Target, the cell shape determination protein CcmA from Spirochaetota (possibly a single domain): MANLLENYYNNKKIKTILGKNTNFNGDLSFRDSLKINGTYIGNINATGLLVIGENATVQANIKAKSIVIYGTVKGDINAEERVEMLPICKVQGNVKAKKIKISDGVVFNGRCEIIKGQ

Starting design, a 69-residue minibinder: MKKFRIRFKEELPPGKYILRIDDKVIPISPTQPVDEDIEVEAEVIDDLNFLNEDGTPPKDPVPAKLIIE

All structures and binding outcomes here are computed predictions, and none has been checked by experiment.

## Variant 1: F4M/L66V

Problem: The starting design is our reference, the best design so far. Binder F4 grazes target T16 and L18, while binder L66 packs against target F24 and L28 and forms backbone hydrogen bonds with target D27 and S29. What does F4M/L66V do?

Solution: Predicted binding is essentially unchanged, so the reference stays. M4 makes no lasting contact, but V66 keeps the leucine's partners, suggesting that a smaller hydrophobic side chain suffices.

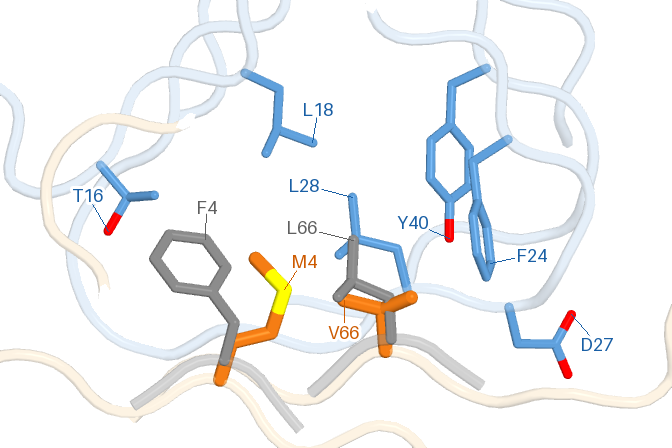
L66V/F4M, with old side chains gray, new ones orange and target residues blue, including T16, L18, F24 and L28. Only one of the repeated predictions is pictured each time, with dashes for its possible hydrogen bonds; only those that persist from model to model count as bonds in the text.

## Variant 2: K9N/E69K

Problem: Binder K9 forms a salt bridge with target D27, and binder E69 brushes target R31. How does K9N/E69K fare?

Solution: The complex is predicted to be about as stable as before. N9 hydrogen-bonds to target D27, and K69's backbone to target K15, perhaps offsetting the lost charge pair.

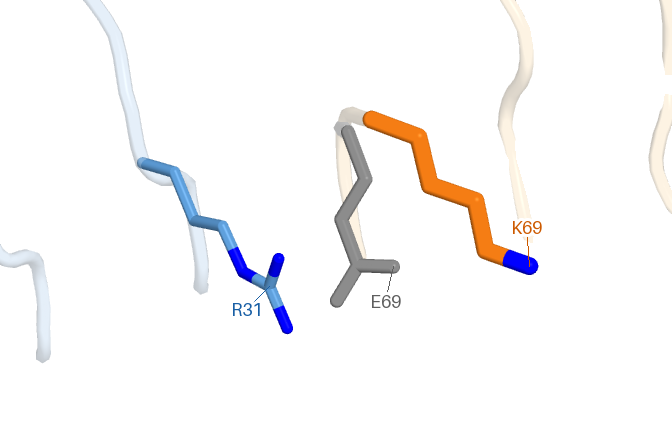
E69K beside target R31.

## Variant 3: D47I

Problem: Binder loop residue D47 rests against target N21. What follows from D47I?

Solution: Predicted binding holds steady. I47 packs on target F24 and takes over hydrogen bonds to target T22 and N23 from binder L48, so contacts seem to be traded more than added.

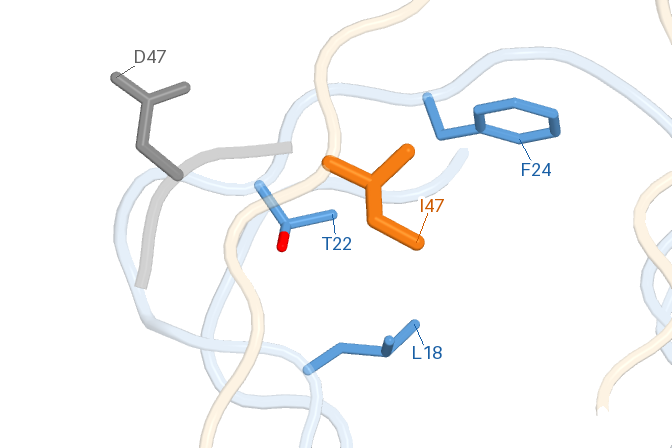
D47I near target L18, T22 and F24, with the old binder overlaid on the new pose.

## Variant 4: A64Q/L66F

Problem: Binder A64 and L66 share a strand that pairs with the target's, and both touch target F24. What is the effect of A64Q/L66F?

Solution: There is little change in predicted binding. Q64 loses the F24 contact but adds backbone bonding to target N25. F66 keeps the leucine's contacts, so this spot apparently accommodates a nonpolar ring.

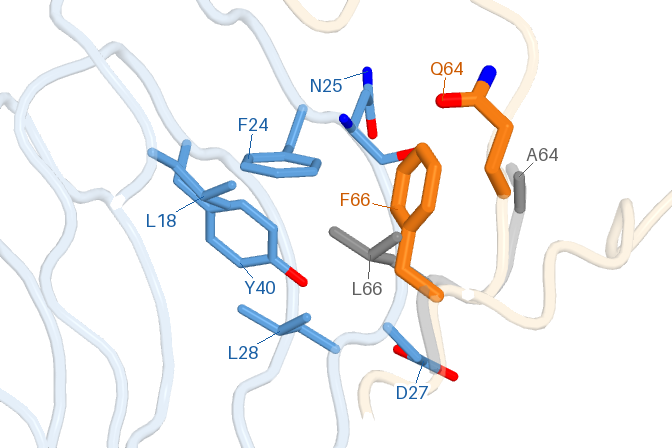
L66F/A64Q with target F24, N25, D27 and L28.

## Variant 5: L48E

Problem: Binder L48 packs on target T22 and F24, and its backbone bonds to target T22 and N23. What happens with L48E?

Solution: The change is predicted to destabilize the complex, and no reliable binding pose emerges. A carboxylate is probably a poor substitute for leucine beside the phenyl ring of target F24.

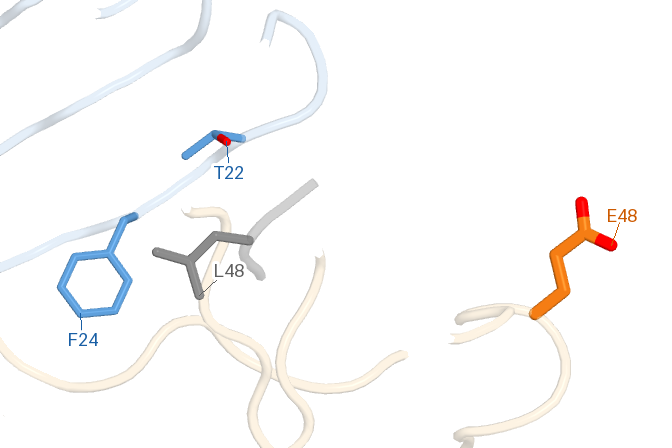
L48E near target T22 and F24, overlaid on the reference pose.

## Variant 6: K9H

Problem: K9H replaces the binder lysine that pairs with target D27. What is the result?

Solution: Predicted binding is about the same, although H9 only skims target D27. Together with variant 2, this suggests that the salt bridge is dispensable.

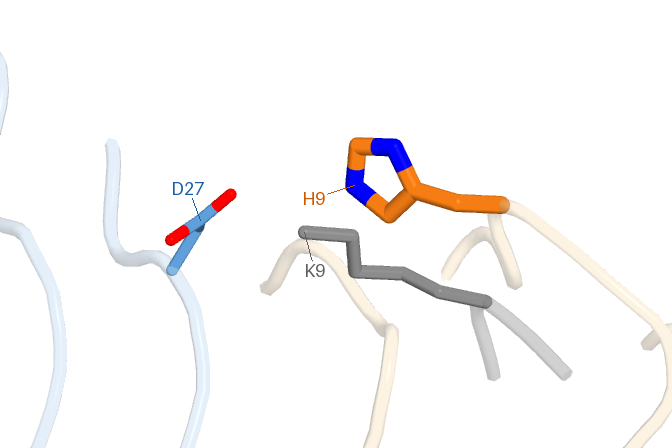
K9H beside target D27.

## Variant 7: L48K

Problem: L48K puts a positive charge in place of the binder leucine lying against target T22 and F24. How does the complex respond?

Solution: Predicted binding is sharply reduced, with no dependable pose. Since both charges do poorly, position 48 likely needs nonpolar character.

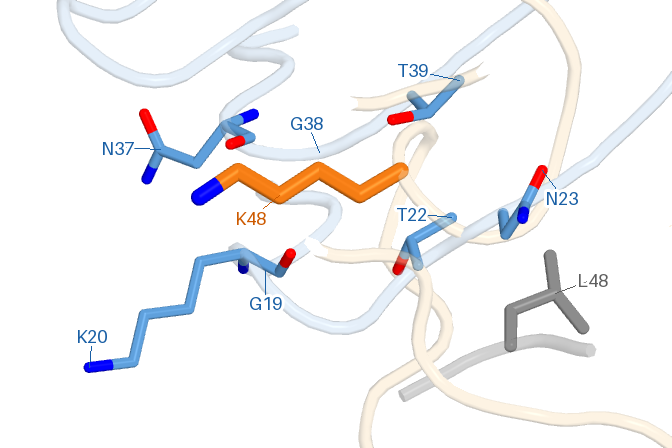
L48K overlaid on the reference pose, near target K20, T22 and N23.

## Variant 8: P61V/V62F

Problem: Binder P61 packs on target N25, which binder V62 only grazes. What does P61V/V62F do?

Solution: It leaves predicted binding effectively unchanged. V61 packs as proline did, and F62 stays at the margin, where its extra bulk seems to find little use.

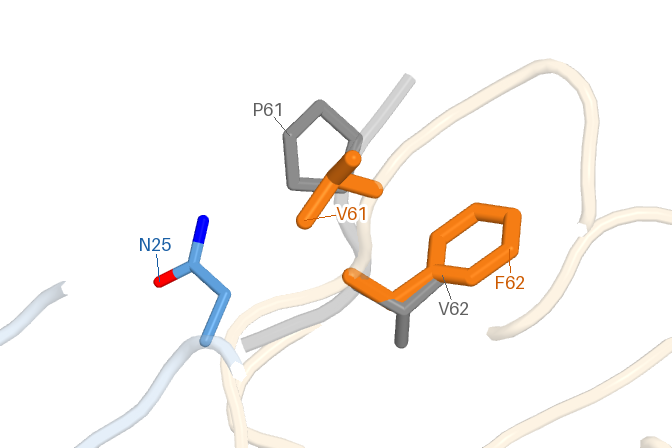
P61V/V62F beside target N25.

## Variant 9: I6T/P61D/L66I/I68F

Problem: Binder I6 packs on target F24, P61 on target N25, L66 on target F24 and L28, and I68 on target T16, L28 and L34. How does I6T/P61D/L66I/I68F compare?

Solution: Predicted binding is reduced, and the pose is uncertain. Added polarity at 6 and 61 or crowding at 68 could be responsible, but the changes cannot be separated.

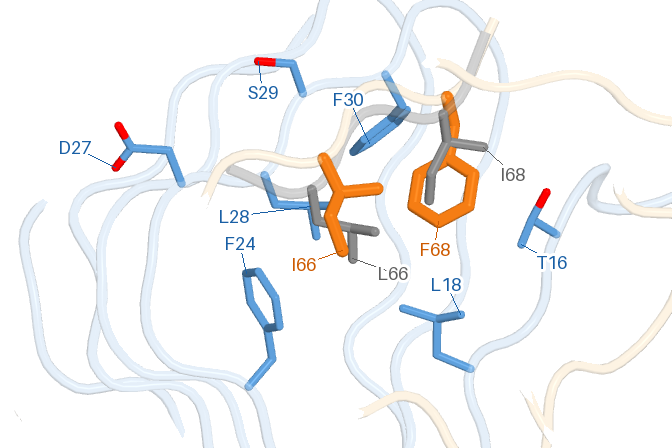
I68F/L66I among target T16, L18, F24 and L28.

## Variant 10: F4H/I68H

Problem: Binder F4 lightly touches target T16 and L18, and binder I68 sits against target T16, L28 and L34. What comes of F4H/I68H?

Solution: The pair is predicted to destabilize the complex, leaving no trustworthy pose. Polar histidine may suit the leucines around position 68 poorly, though F4H could also contribute.

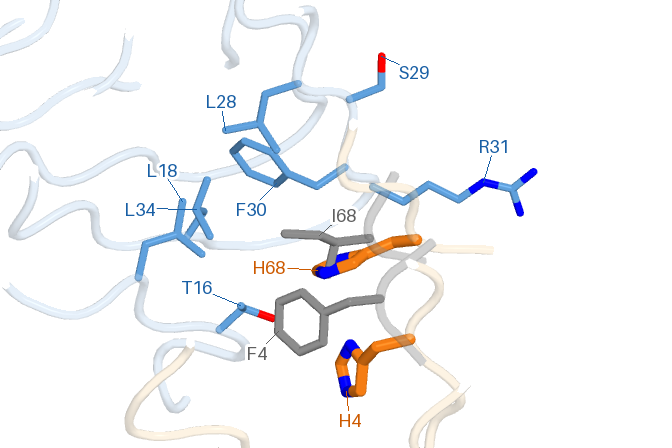
I68H/F4H with target T16, L18, L28 and L34.

## Variant 11: F50R/L66V

Problem: Binder F50 just reaches target N23, while binder L66 lies on target F24 and L28. What does F50R/L66V do?

Solution: Predicted binding is greatly reduced, and no pose is convincing. L66V is tolerated in variant 1, so suspicion falls on F50R. The slight contact of F50 does not explain the loss; it may support the binder's own fold.

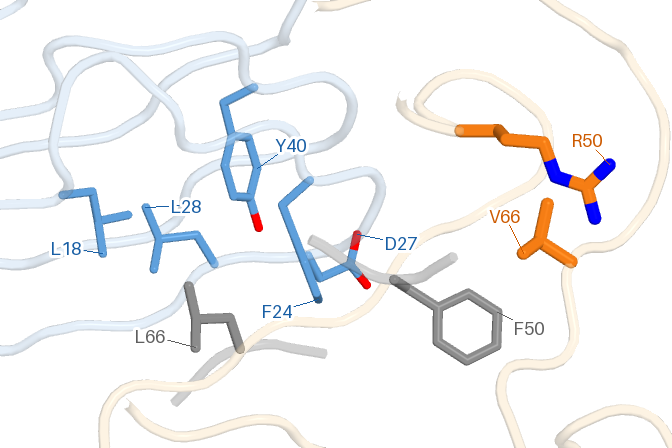
L66V/F50R overlaid on the reference pose, near target L18, F24 and L28.

## Variant 12: K2R

Problem: Binder K2 hydrogen-bonds to target T16 and the backbone of target K15. What about K2R?

Solution: Predicted binding is practically unchanged. R2 keeps both bonds and also leans on target K15, so either long, basic side chain appears to serve.

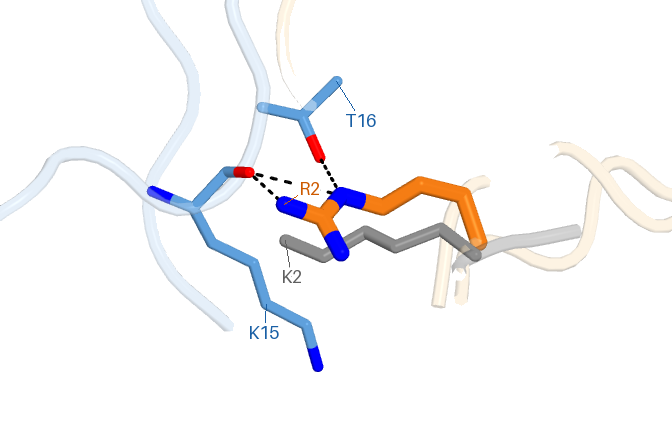
K2R with target K15 and T16.

## Variant 13: E43Q/K59A

Problem: Binder E43 skims target K15, T16 and I17, and binder K59 has no persistent contact. What is the effect of E43Q/K59A?

Solution: The variant is predicted to stabilize the complex and becomes the reference. Q43 hydrogen-bonds to the backbones of target N11 and I14, and packs and pairs backbones with target I17. Unlike a carboxylate, its amide can donate hydrogen bonds, which may explain the gain. A59 makes no steady contact, but an indirect effect remains possible.

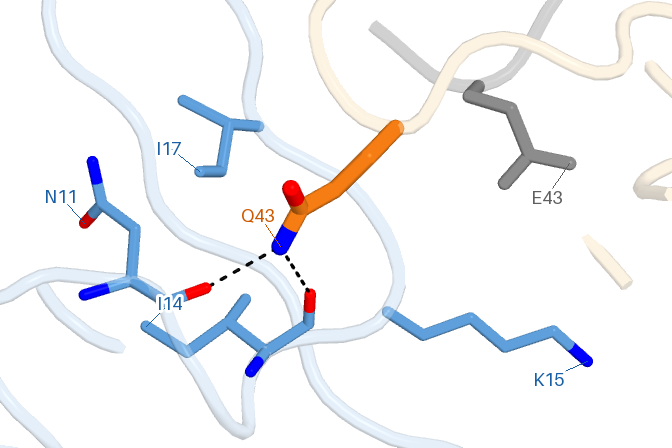
E43Q with target N11, I14, K15 and I17.

## Variant 14: K2E/F4L/F50P/L66Y

Problem: Binder K2 now contacts target K15 and T16, F4 grazes target T16, and F50 and L66 both pack on target F24. How does K2E/F4L/F50P/L66Y fare?

Solution: It is predicted to destabilize the complex severely, and the pose is unresolved. Proline could disrupt the strand at 50, while the reversed charge at 2 and the hydroxyl at 66 are other possible causes.

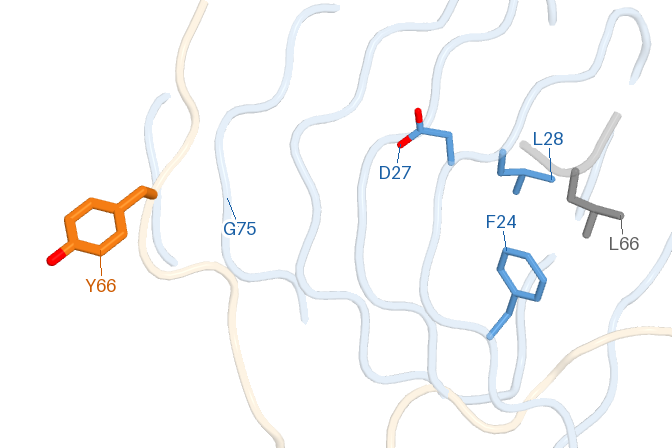
L66Y overlaid on the reference pose, near target F24, D27 and L28.

## Variant 15: P63R

Problem: Binder loop residue P63 has no regular contact with the target. What does P63R do?

Solution: Predicted binding is improved, making this the new reference. R63 merely brushes target N25, too little to explain the gain. Elsewhere, binder D46 and N49 gain hydrogen bonds to target T22 and N23, while binder K9 loses its salt bridge. Removing proline may let the loop settle differently.

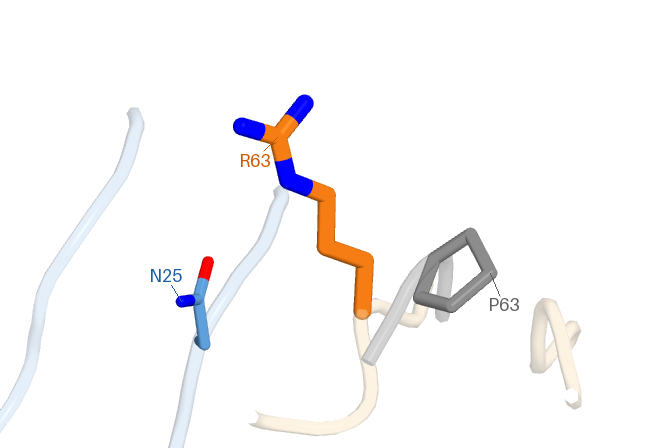
P63R beside target N25, with the old binder overlaid on the new pose.

## Variant 16: I45F/L66E

Problem: Binder I45 packs on target L18 and pairs backbones with target I17 and G19. Binder L66 covers target F24 and L28. What follows from I45F/L66E?

Solution: Predicted binding is much reduced, with no credible pose. Placing a charge against target F24 and L28 is probably costly, although the larger F45 may share the blame.

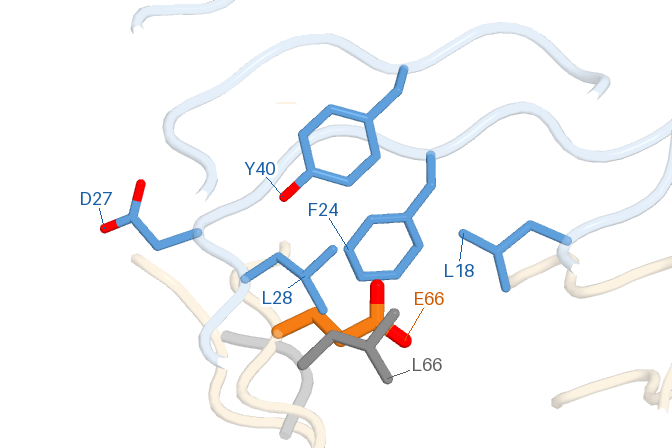
L66E among target L18, F24, D27 and L28.

## Variant 17: K3R/V44S/D46E/A64M

Problem: Binder K3 grazes target K15, V44 packs on target I17, D46 bonds to target N21 and T22, and A64 touches target F24. How does K3R/V44S/D46E/A64M compare?

Solution: This set is predicted to stabilize the complex and is carried forward. The S44 hydroxyl bonds to the backbones of target K15 and I17, while binder Q43 loses its hold on I17. E46 adds packing on target G19, M64 keeps alanine's contacts, and R3 has no steady partner. Binder K2 gains a salt bridge with target D32. Any of these could contribute.

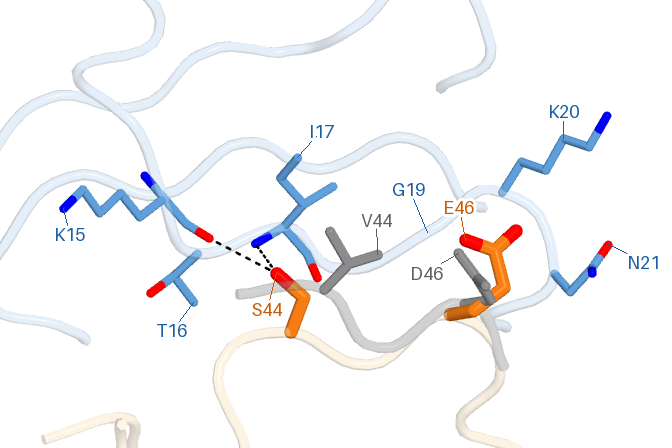
D46E/V44S along target K15, I17, G19 and N21.

## Variant 18: D47G/D60K

Problem: Binder D47 rests on target N21, and binder D60 makes no lasting contact. What happens with D47G/D60K?

Solution: Predicted binding is improved, and the variant becomes the reference. G47 only skims target N21 and T22, and K60 remains without a partner, so direct contacts offer little explanation. Binder I45 and K65 gain packing on target L18 and D27, respectively, perhaps helped by glycine's flexibility or the shift in charge.

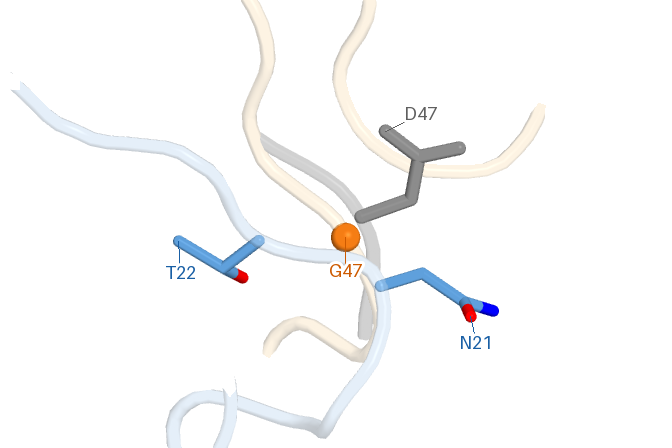
D47G beside target N21 and T22.

## Variant 19: Q43N/G47Q/M64Y/E69W

Problem: Binder Q43 hydrogen-bonds to target K15 and T16, G47 brushes target N21 and T22, M64 packs on target F24, and E69 grazes target R31. What does Q43N/G47Q/M64Y/E69W do?

Solution: Predicted binding is strongly reduced. N43 makes only backbone bonds with target I17, Q47 packs on target N21, and Y64 and W69 keep their predecessors' contacts. Binder S44 loses its bonds to target K15 and I17, and binder K2 its salt bridge. These losses may matter, but no single change can be blamed.

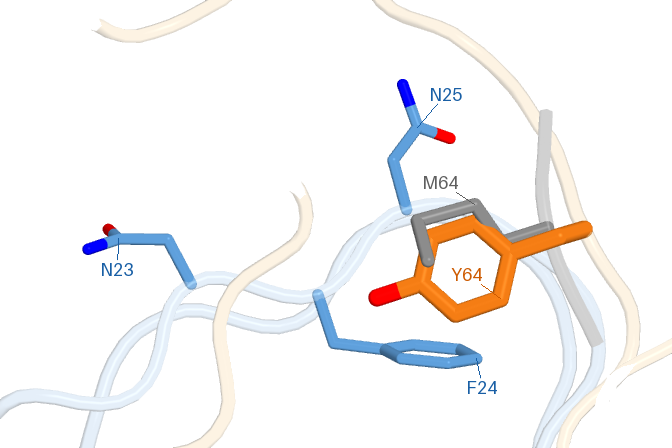
M64Y with target N23, F24 and N25.

## What the target wants

The best design is variant 18, which carries K3R/E43Q/V44S/D46E/D47G/K59A/D60K/P63R/A64M and is predicted to bind far better than the start.

Its sequence: MKRFRIRFKEELPPGKYILRIDDKVIPISPTQPVDEDIEVEAQSIEGLNFLNEDGTPPAKPVRMKLIIE

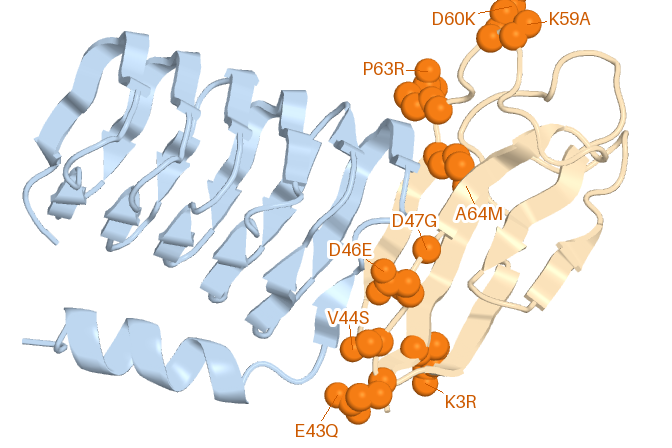
The final complex, with the target pale blue, the binder pale orange and changed side chains as orange spheres.

The predictions favor a binder that follows the target's backbone. Binder positions 43 to 49 form hydrogen bonds along target K15 to N23, and positions 64, 66 and 68 pair with target N25, D27 and S29. Glutamine at 43 and serine at 44 suit the exposed backbone around target K15, while glycine at 47 and arginine at 63 accompany gains that may be indirect.

Hydrophobic side chains complete the modelled interface: I45 on target L18, M64 on target F24, leucine at 66 (valine and phenylalanine are tolerated) on target F24 and L28, and I68 on target L18, L28 and L34. Position 2 accepts lysine or arginine, and the salt bridge from position 9 appears optional.

The clearest thing to avoid is a charge in place of L48. The predictions also discourage replacing F50 or I68, or putting glutamate or tyrosine at 66, though that evidence comes only from combined changes.